Student: What is the target?

Tutor: It is a DUF3263 domain-containing protein from Mycolicibacterium, possibly just one domain. The site is mostly helical, with hydrophobic residues lying among charged ones.

Student: Here are the sequences, with the nanobody binder numbered sequentially rather than by an antibody scheme.

Target: MATLNDLEQRMLDLEREDWSTSPGGKELAIRERLGLRVMRYYQLLNRLITTEAALAYDPITVNRLLRIRDRRHEAREKARA

Starting nanobody: QVQLQESGGGLVQPGGSLRLSCAASGTISSIKAMGWYRQAPGKERELVASIFRSGKTYYAESVEGRFTISRDNVKNTLYLQMNSLKPEDTAMYYCRDVFSLSWGQGTQVTVSS

How do they meet?

Tutor: All the structures and outcomes here come from a structural model, so they are plausible but untested predictions. The binder's CDR2 lies against target E52, L55, A56 and P59, while CDR3 covers T50, T51, L66, R69, D70 and H73. Framework residues reach target N63, R67 and R71.

Student: Mutations are always in the binder, and each mutant is compared with the baseline, the best design so far. What does Y58N+R96S+F99Y do?

Tutor: It ranks far worse, and the model cannot place it reliably. In the baseline, Y58 rests on target P59, R96 forms a salt bridge with D70, and F99 nestles against T50, T51 and L66. All of these change together, so the blame cannot be assigned.

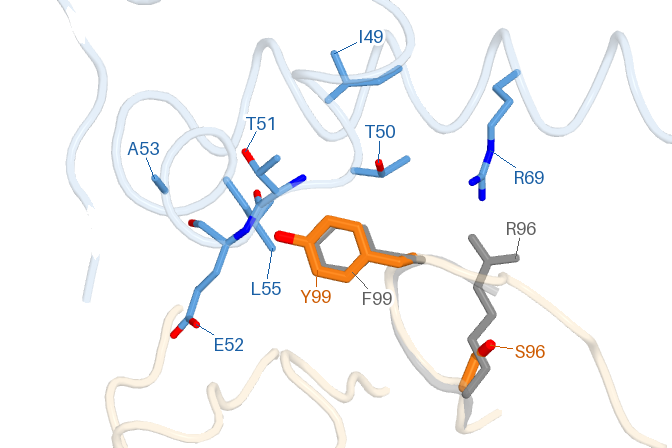
F99Y and R96S overlaid on the baseline pose near target T50, T51 and R69, with old side chains gray, new ones orange and target residues blue. The close-ups each come from a single predicted structure, whose polar contacts are dashed; a bond that most other predictions lack is treated as absent in the text.

Student: And K32N+V98I+F99L?

Tutor: Predicted affinity falls sharply, again with no dependable structure. K32 in CDR1 only grazes target E52, and V98 in CDR3 brushes L55, L66 and R69. F99 has the most substantial contacts, making it a suspect, though it isn't isolated here.

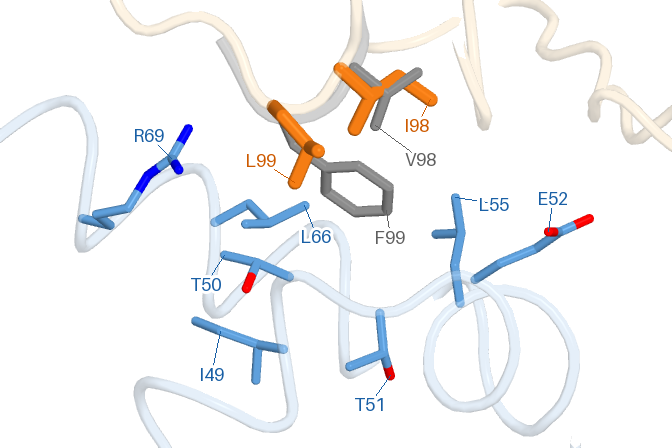
F99L and V98I overlaid on the baseline pose near target T50, L55 and L66.

Student: What about L101T, in CDR3?

Tutor: That is predicted to be damaging. L101 lies against target R69 and H73, whose side chains offer nonpolar surface despite their polar groups. The shorter, more polar threonine may cover them poorly, but its pose is too uncertain to tell.

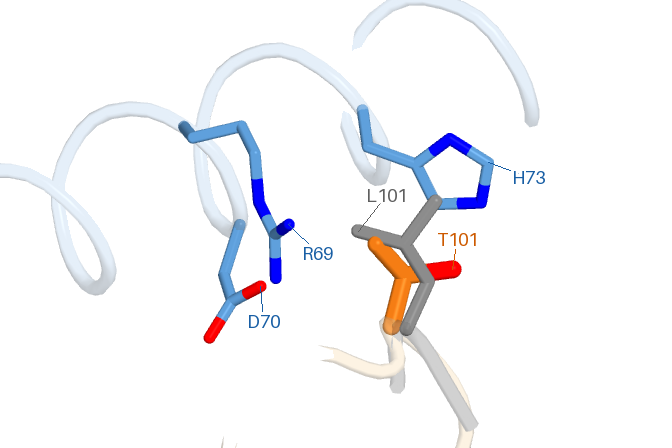
L101T beside target R69, D70 and H73.

Student: How does S54Q, in CDR2, fare?

Tutor: It ranks better and becomes the baseline. Serine just reaches target E52, and glutamine makes no consistent target contact, so the contacts don't explain the gain.

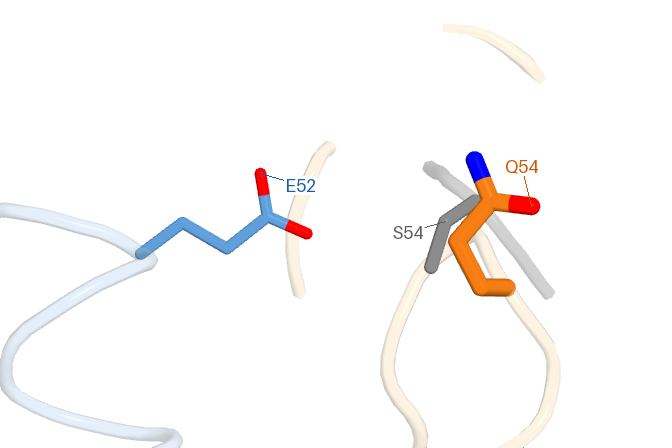
S54Q near target E52.

Student: What happens with K56R+Y58T+F99Y?

Tutor: Computed binding goes down steeply, and no clear pose emerges. K56 only skims target A56, whereas Y58 and F99 make firmer contacts. Tyrosine at 99 would add a hydroxyl group near target L55 and L66, which might be costly, but the other mutations could also contribute.

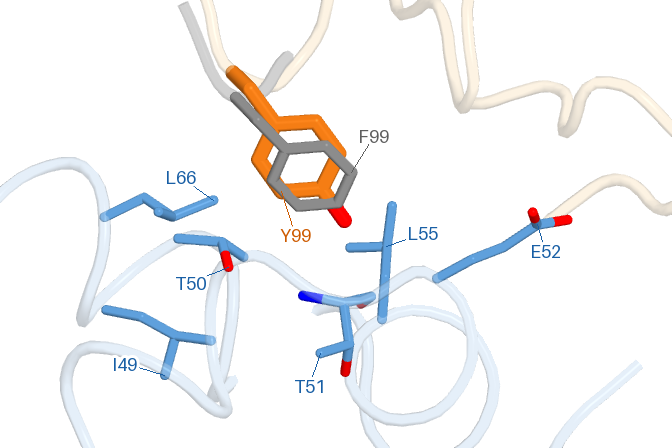
F99Y among target T50, T51, L55 and L66.

Student: And Y58H by itself?

Tutor: It is predicted to be tolerated, ranking about level, so the baseline stays. Histidine keeps only a faint contact with target P59, suggesting that tyrosine's fuller contact contributes little.

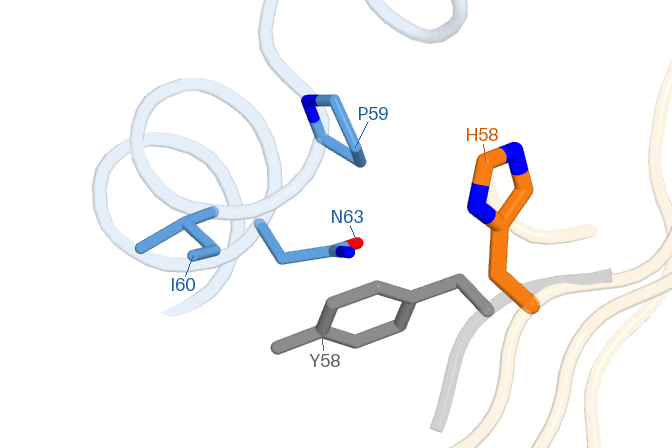
Y58H near target P59, I60 and N63.

Student: What does V98M do?

Tutor: It ranks far worse, without a trustworthy pose. Valine makes only light contact with target L55, L66 and R69, yet that need not mean there is spare room. The longer methionine may crowd the interface or disturb CDR3.

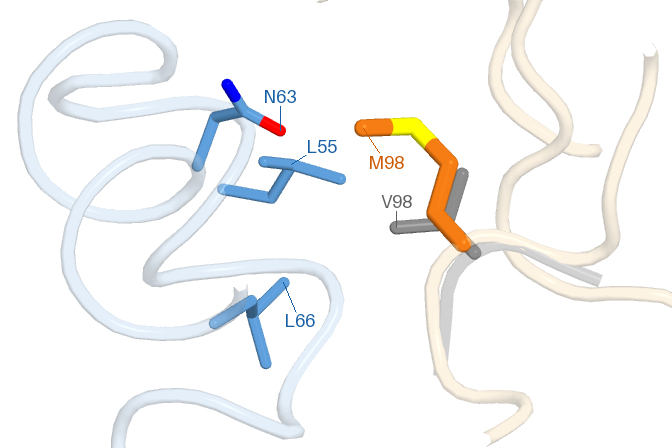
V98M near target L55, N63 and L66.

Student: And F52L, in CDR2?

Tutor: Predicted affinity rises, and this mutation is carried forward. Phenylalanine contacts target E52, L55 and A56, while leucine keeps just the hydrophobic L55 and A56. Binder K56 also gains a hydrogen bond to the backbone of A56, so the smaller side chain may let the loop settle more closely.

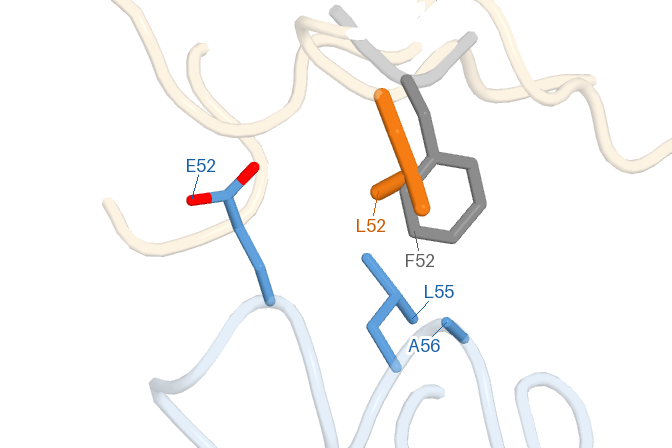
F52L beside target E52, L55 and A56.

Student: What about L101P?

Tutor: It is predicted to be severely damaging, and its placement is unresolved. Proline lacks leucine's reach toward target R69 and H73. It also constrains the backbone next to binder F99 and S100, both of which hydrogen-bond to R69 through backbone contacts.

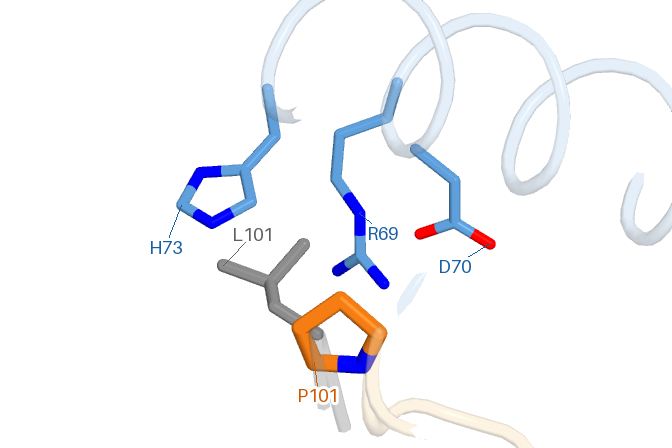
L101P beside target R69, D70 and H73.

Student: How does V98I do alone?

Tutor: Computed binding goes down. Isoleucine presses more firmly on target L55 but loses valine's light contacts with N63, L66 and R69. Together with methionine, this suggests that extra bulk fits poorly here.

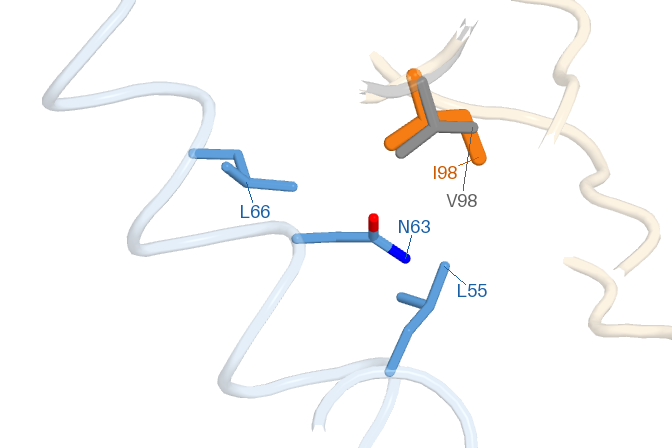
V98I near target L55, N63 and L66.

Student: What of L52R+Y58F+R96G?

Tutor: That mutant ranks far worse and has no reliable pose. It puts a charge where L52 meets target L55 and A56, and removes the arginine that pairs with D70. Either could hurt. Y58F, beside P59 and I60, is chemically milder, but the effects can't be separated.

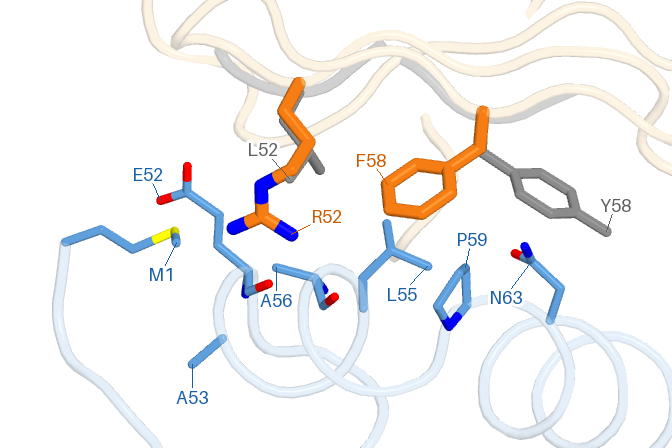
Y58F and L52R overlaid on the baseline pose near target L55, A56 and P59.

Student: And R53N+Q54Y+F99S?

Tutor: Predicted affinity falls a long way, leaving the arrangement uncertain. Asparagine cannot reproduce the salt bridge from R53 to target E52, and serine is too small to cover T50, T51 and L66 as F99 does. Tyrosine also adds bulk where Q54 brushes M1 and E52. Any of these may matter.

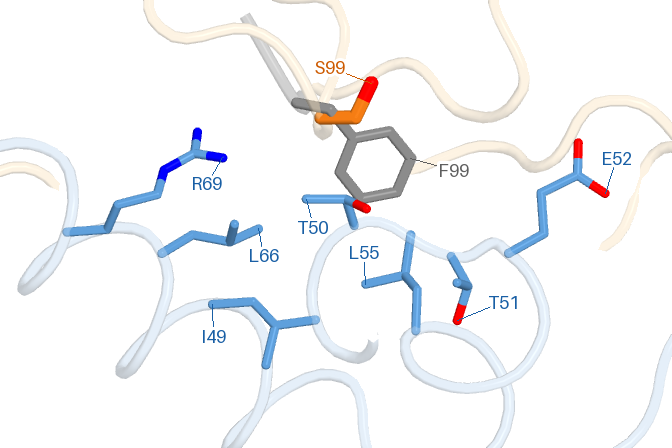
F99S among target T50, T51, L55 and L66.

Student: What does F99P do?

Tutor: It ranks far worse, with no convincing placement. This mutation alone removes the aromatic ring from target T50, T51 and L66, and restricts the backbone near the hydrogen bond to R69. Either lost packing or altered loop shape could be responsible.

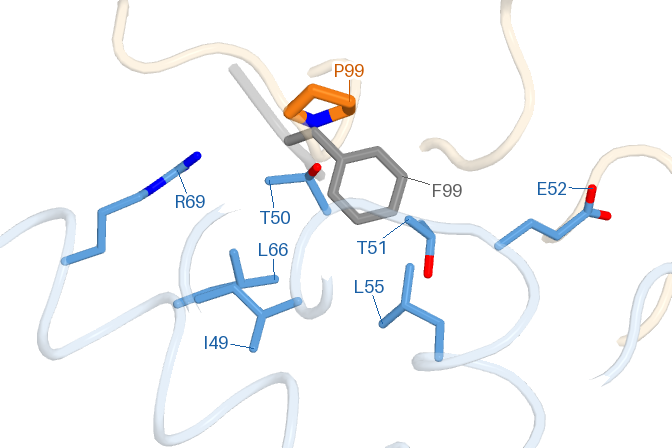
F99P among target T50, T51, L66 and R69.

Student: And Y58E?

Tutor: Computed binding is essentially unchanged, and the baseline stays. Glutamate still leans on target P59, though it loses tyrosine's contact with I60. Position 58 apparently needs no aromatic ring and can accept a charge.

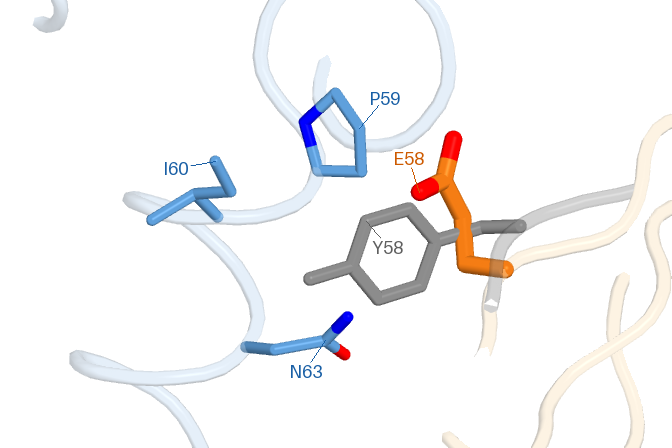
Y58E near target P59, I60 and N63.

Student: How about L52K+R53K+L101Y?

Tutor: The combination is predicted to be strongly damaging. K52 loses leucine's contact with target L55 and only skims E52 and A56. K53 fails to keep the salt bridge with E52, and the hydrogen bond from binder K56 to A56 disappears. Y101 still covers R69 and H73, and binder E44 gains packing against R67, so the loosened CDR2 seems the likelier cause.

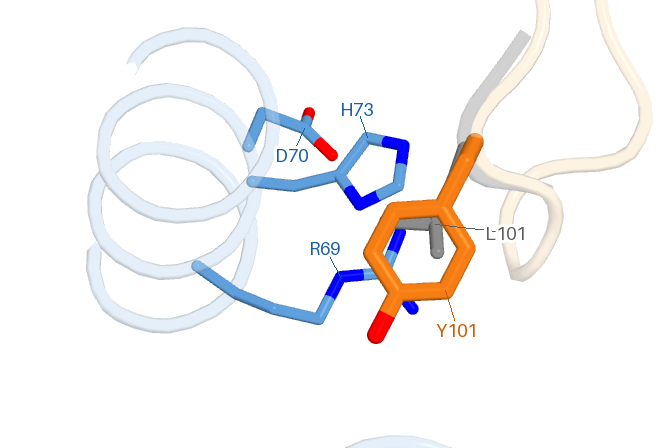
L101Y beside target R69, D70 and H73.

Student: And F99L on its own?

Tutor: Predicted affinity falls sharply. Leucine keeps the contacts with target T50 and L66 and the backbone hydrogen bond to R69, but loses T51. Being hydrophobic is seemingly not enough; the broad, flat ring probably fills this surface better.

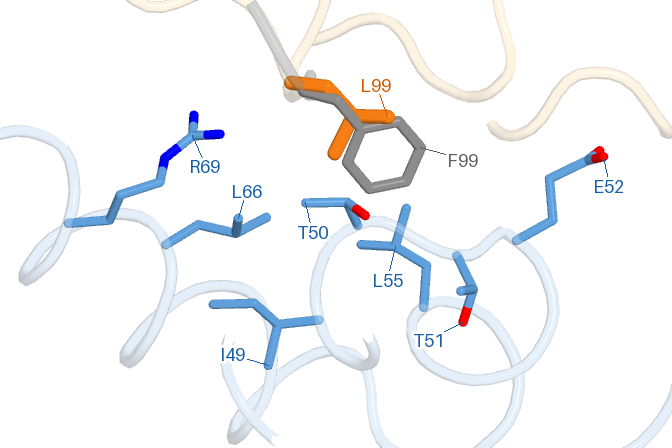
F99L among target T50, T51, L66 and R69.

Student: What happens with K32E+K56M+Y58I?

Tutor: It is predicted to be advantageous and becomes the baseline. M56 trades lysine's hydrogen bond for nonpolar contact with target A56, while I58 keeps P59 and exchanges I60 for L55. Binder L52 now touches target E52, and R53 and Q54 gain backbone hydrogen bonds with it. E32 stays against E52 despite their like charges. A snugger CDR2 may outweigh that repulsion, but no single mutation can take the credit.

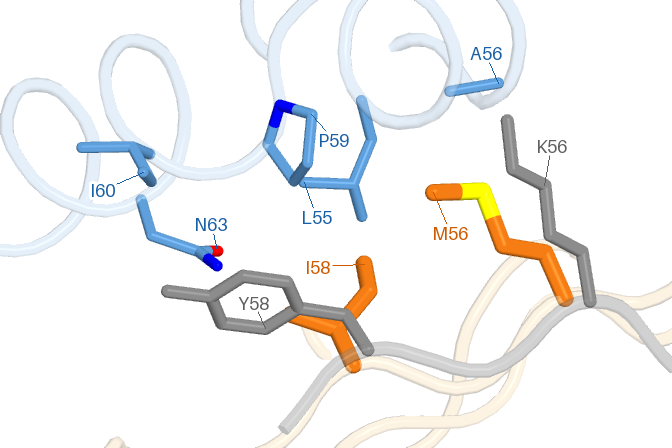
Y58I and K56M near target L55, A56 and P59.

Student: And R53K+Q54L+F99S?

Tutor: Computed binding drops heavily, and the model finds no dependable pose. R53 and Q54 both hydrogen-bond with target E52, R53 also forms a salt bridge with it, and Q54 rests against M1. Changing both may disturb that network, while serine at 99 removes the ring that covers T50, T51, L55 and L66.

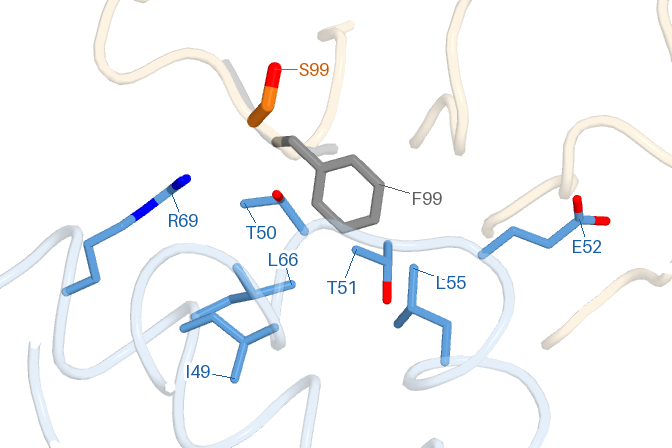
F99S among target T50, T51, L55 and L66.

Student: What does E32Y do?

Tutor: It ranks far worse. Tyrosine still contacts target E52 and removes the like-charge pairing, but binder L52 loses its contact with E52, and R53 and Q54 lose their backbone hydrogen bonds to it. The bulky ring may be displacing CDR2.

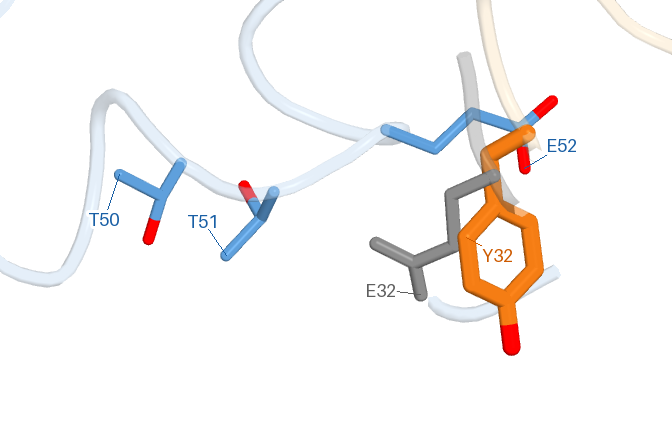
E32Y near target T50, T51 and E52.

Student: Which design is best overall?

Tutor: The one carrying K32E+F52L+S54Q+K56M+Y58I. It ranks far better than the start, although its predicted interface is only moderately certain.

Final nanobody: QVQLQESGGGLVQPGGSLRLSCAASGTISSIEAMGWYRQAPGKERELVASILRQGMTIYAESVEGRFTISRDNVKNTLYLQMNSLKPEDTAMYYCRDVFSLSWGQGTQVTVSS

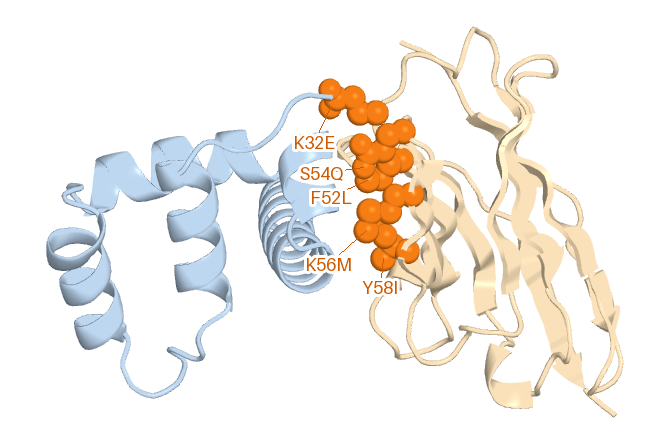
The final complex, with the target pale blue, the binder pale orange and side chains that differ from the start as orange spheres.

Student: So what does this target want from a binder?

Tutor: In CDR3, the predictions favor phenylalanine at 99 against target T50, T51, L55 and L66, a small valine at 98, and leucine at 101 over R69 and H73. They also retain the salt bridges from binder R96 to D70 and E44 to R71, and L47 against N63, though none of these is tested in isolation.

In CDR2, they favor leucine at 52 against target L55 and A56, with R53 and Q54 engaging E52. M56 and I58 add nonpolar contacts along L55, A56 and P59, but are supported only as a set with E32. Position 58 is fairly permissive.

They argue against replacing F99, enlarging V98, putting threonine or proline at 101, or placing tyrosine at 32. Positive charge at 52 and replacements for R53 also look risky, though they appear only in combinations.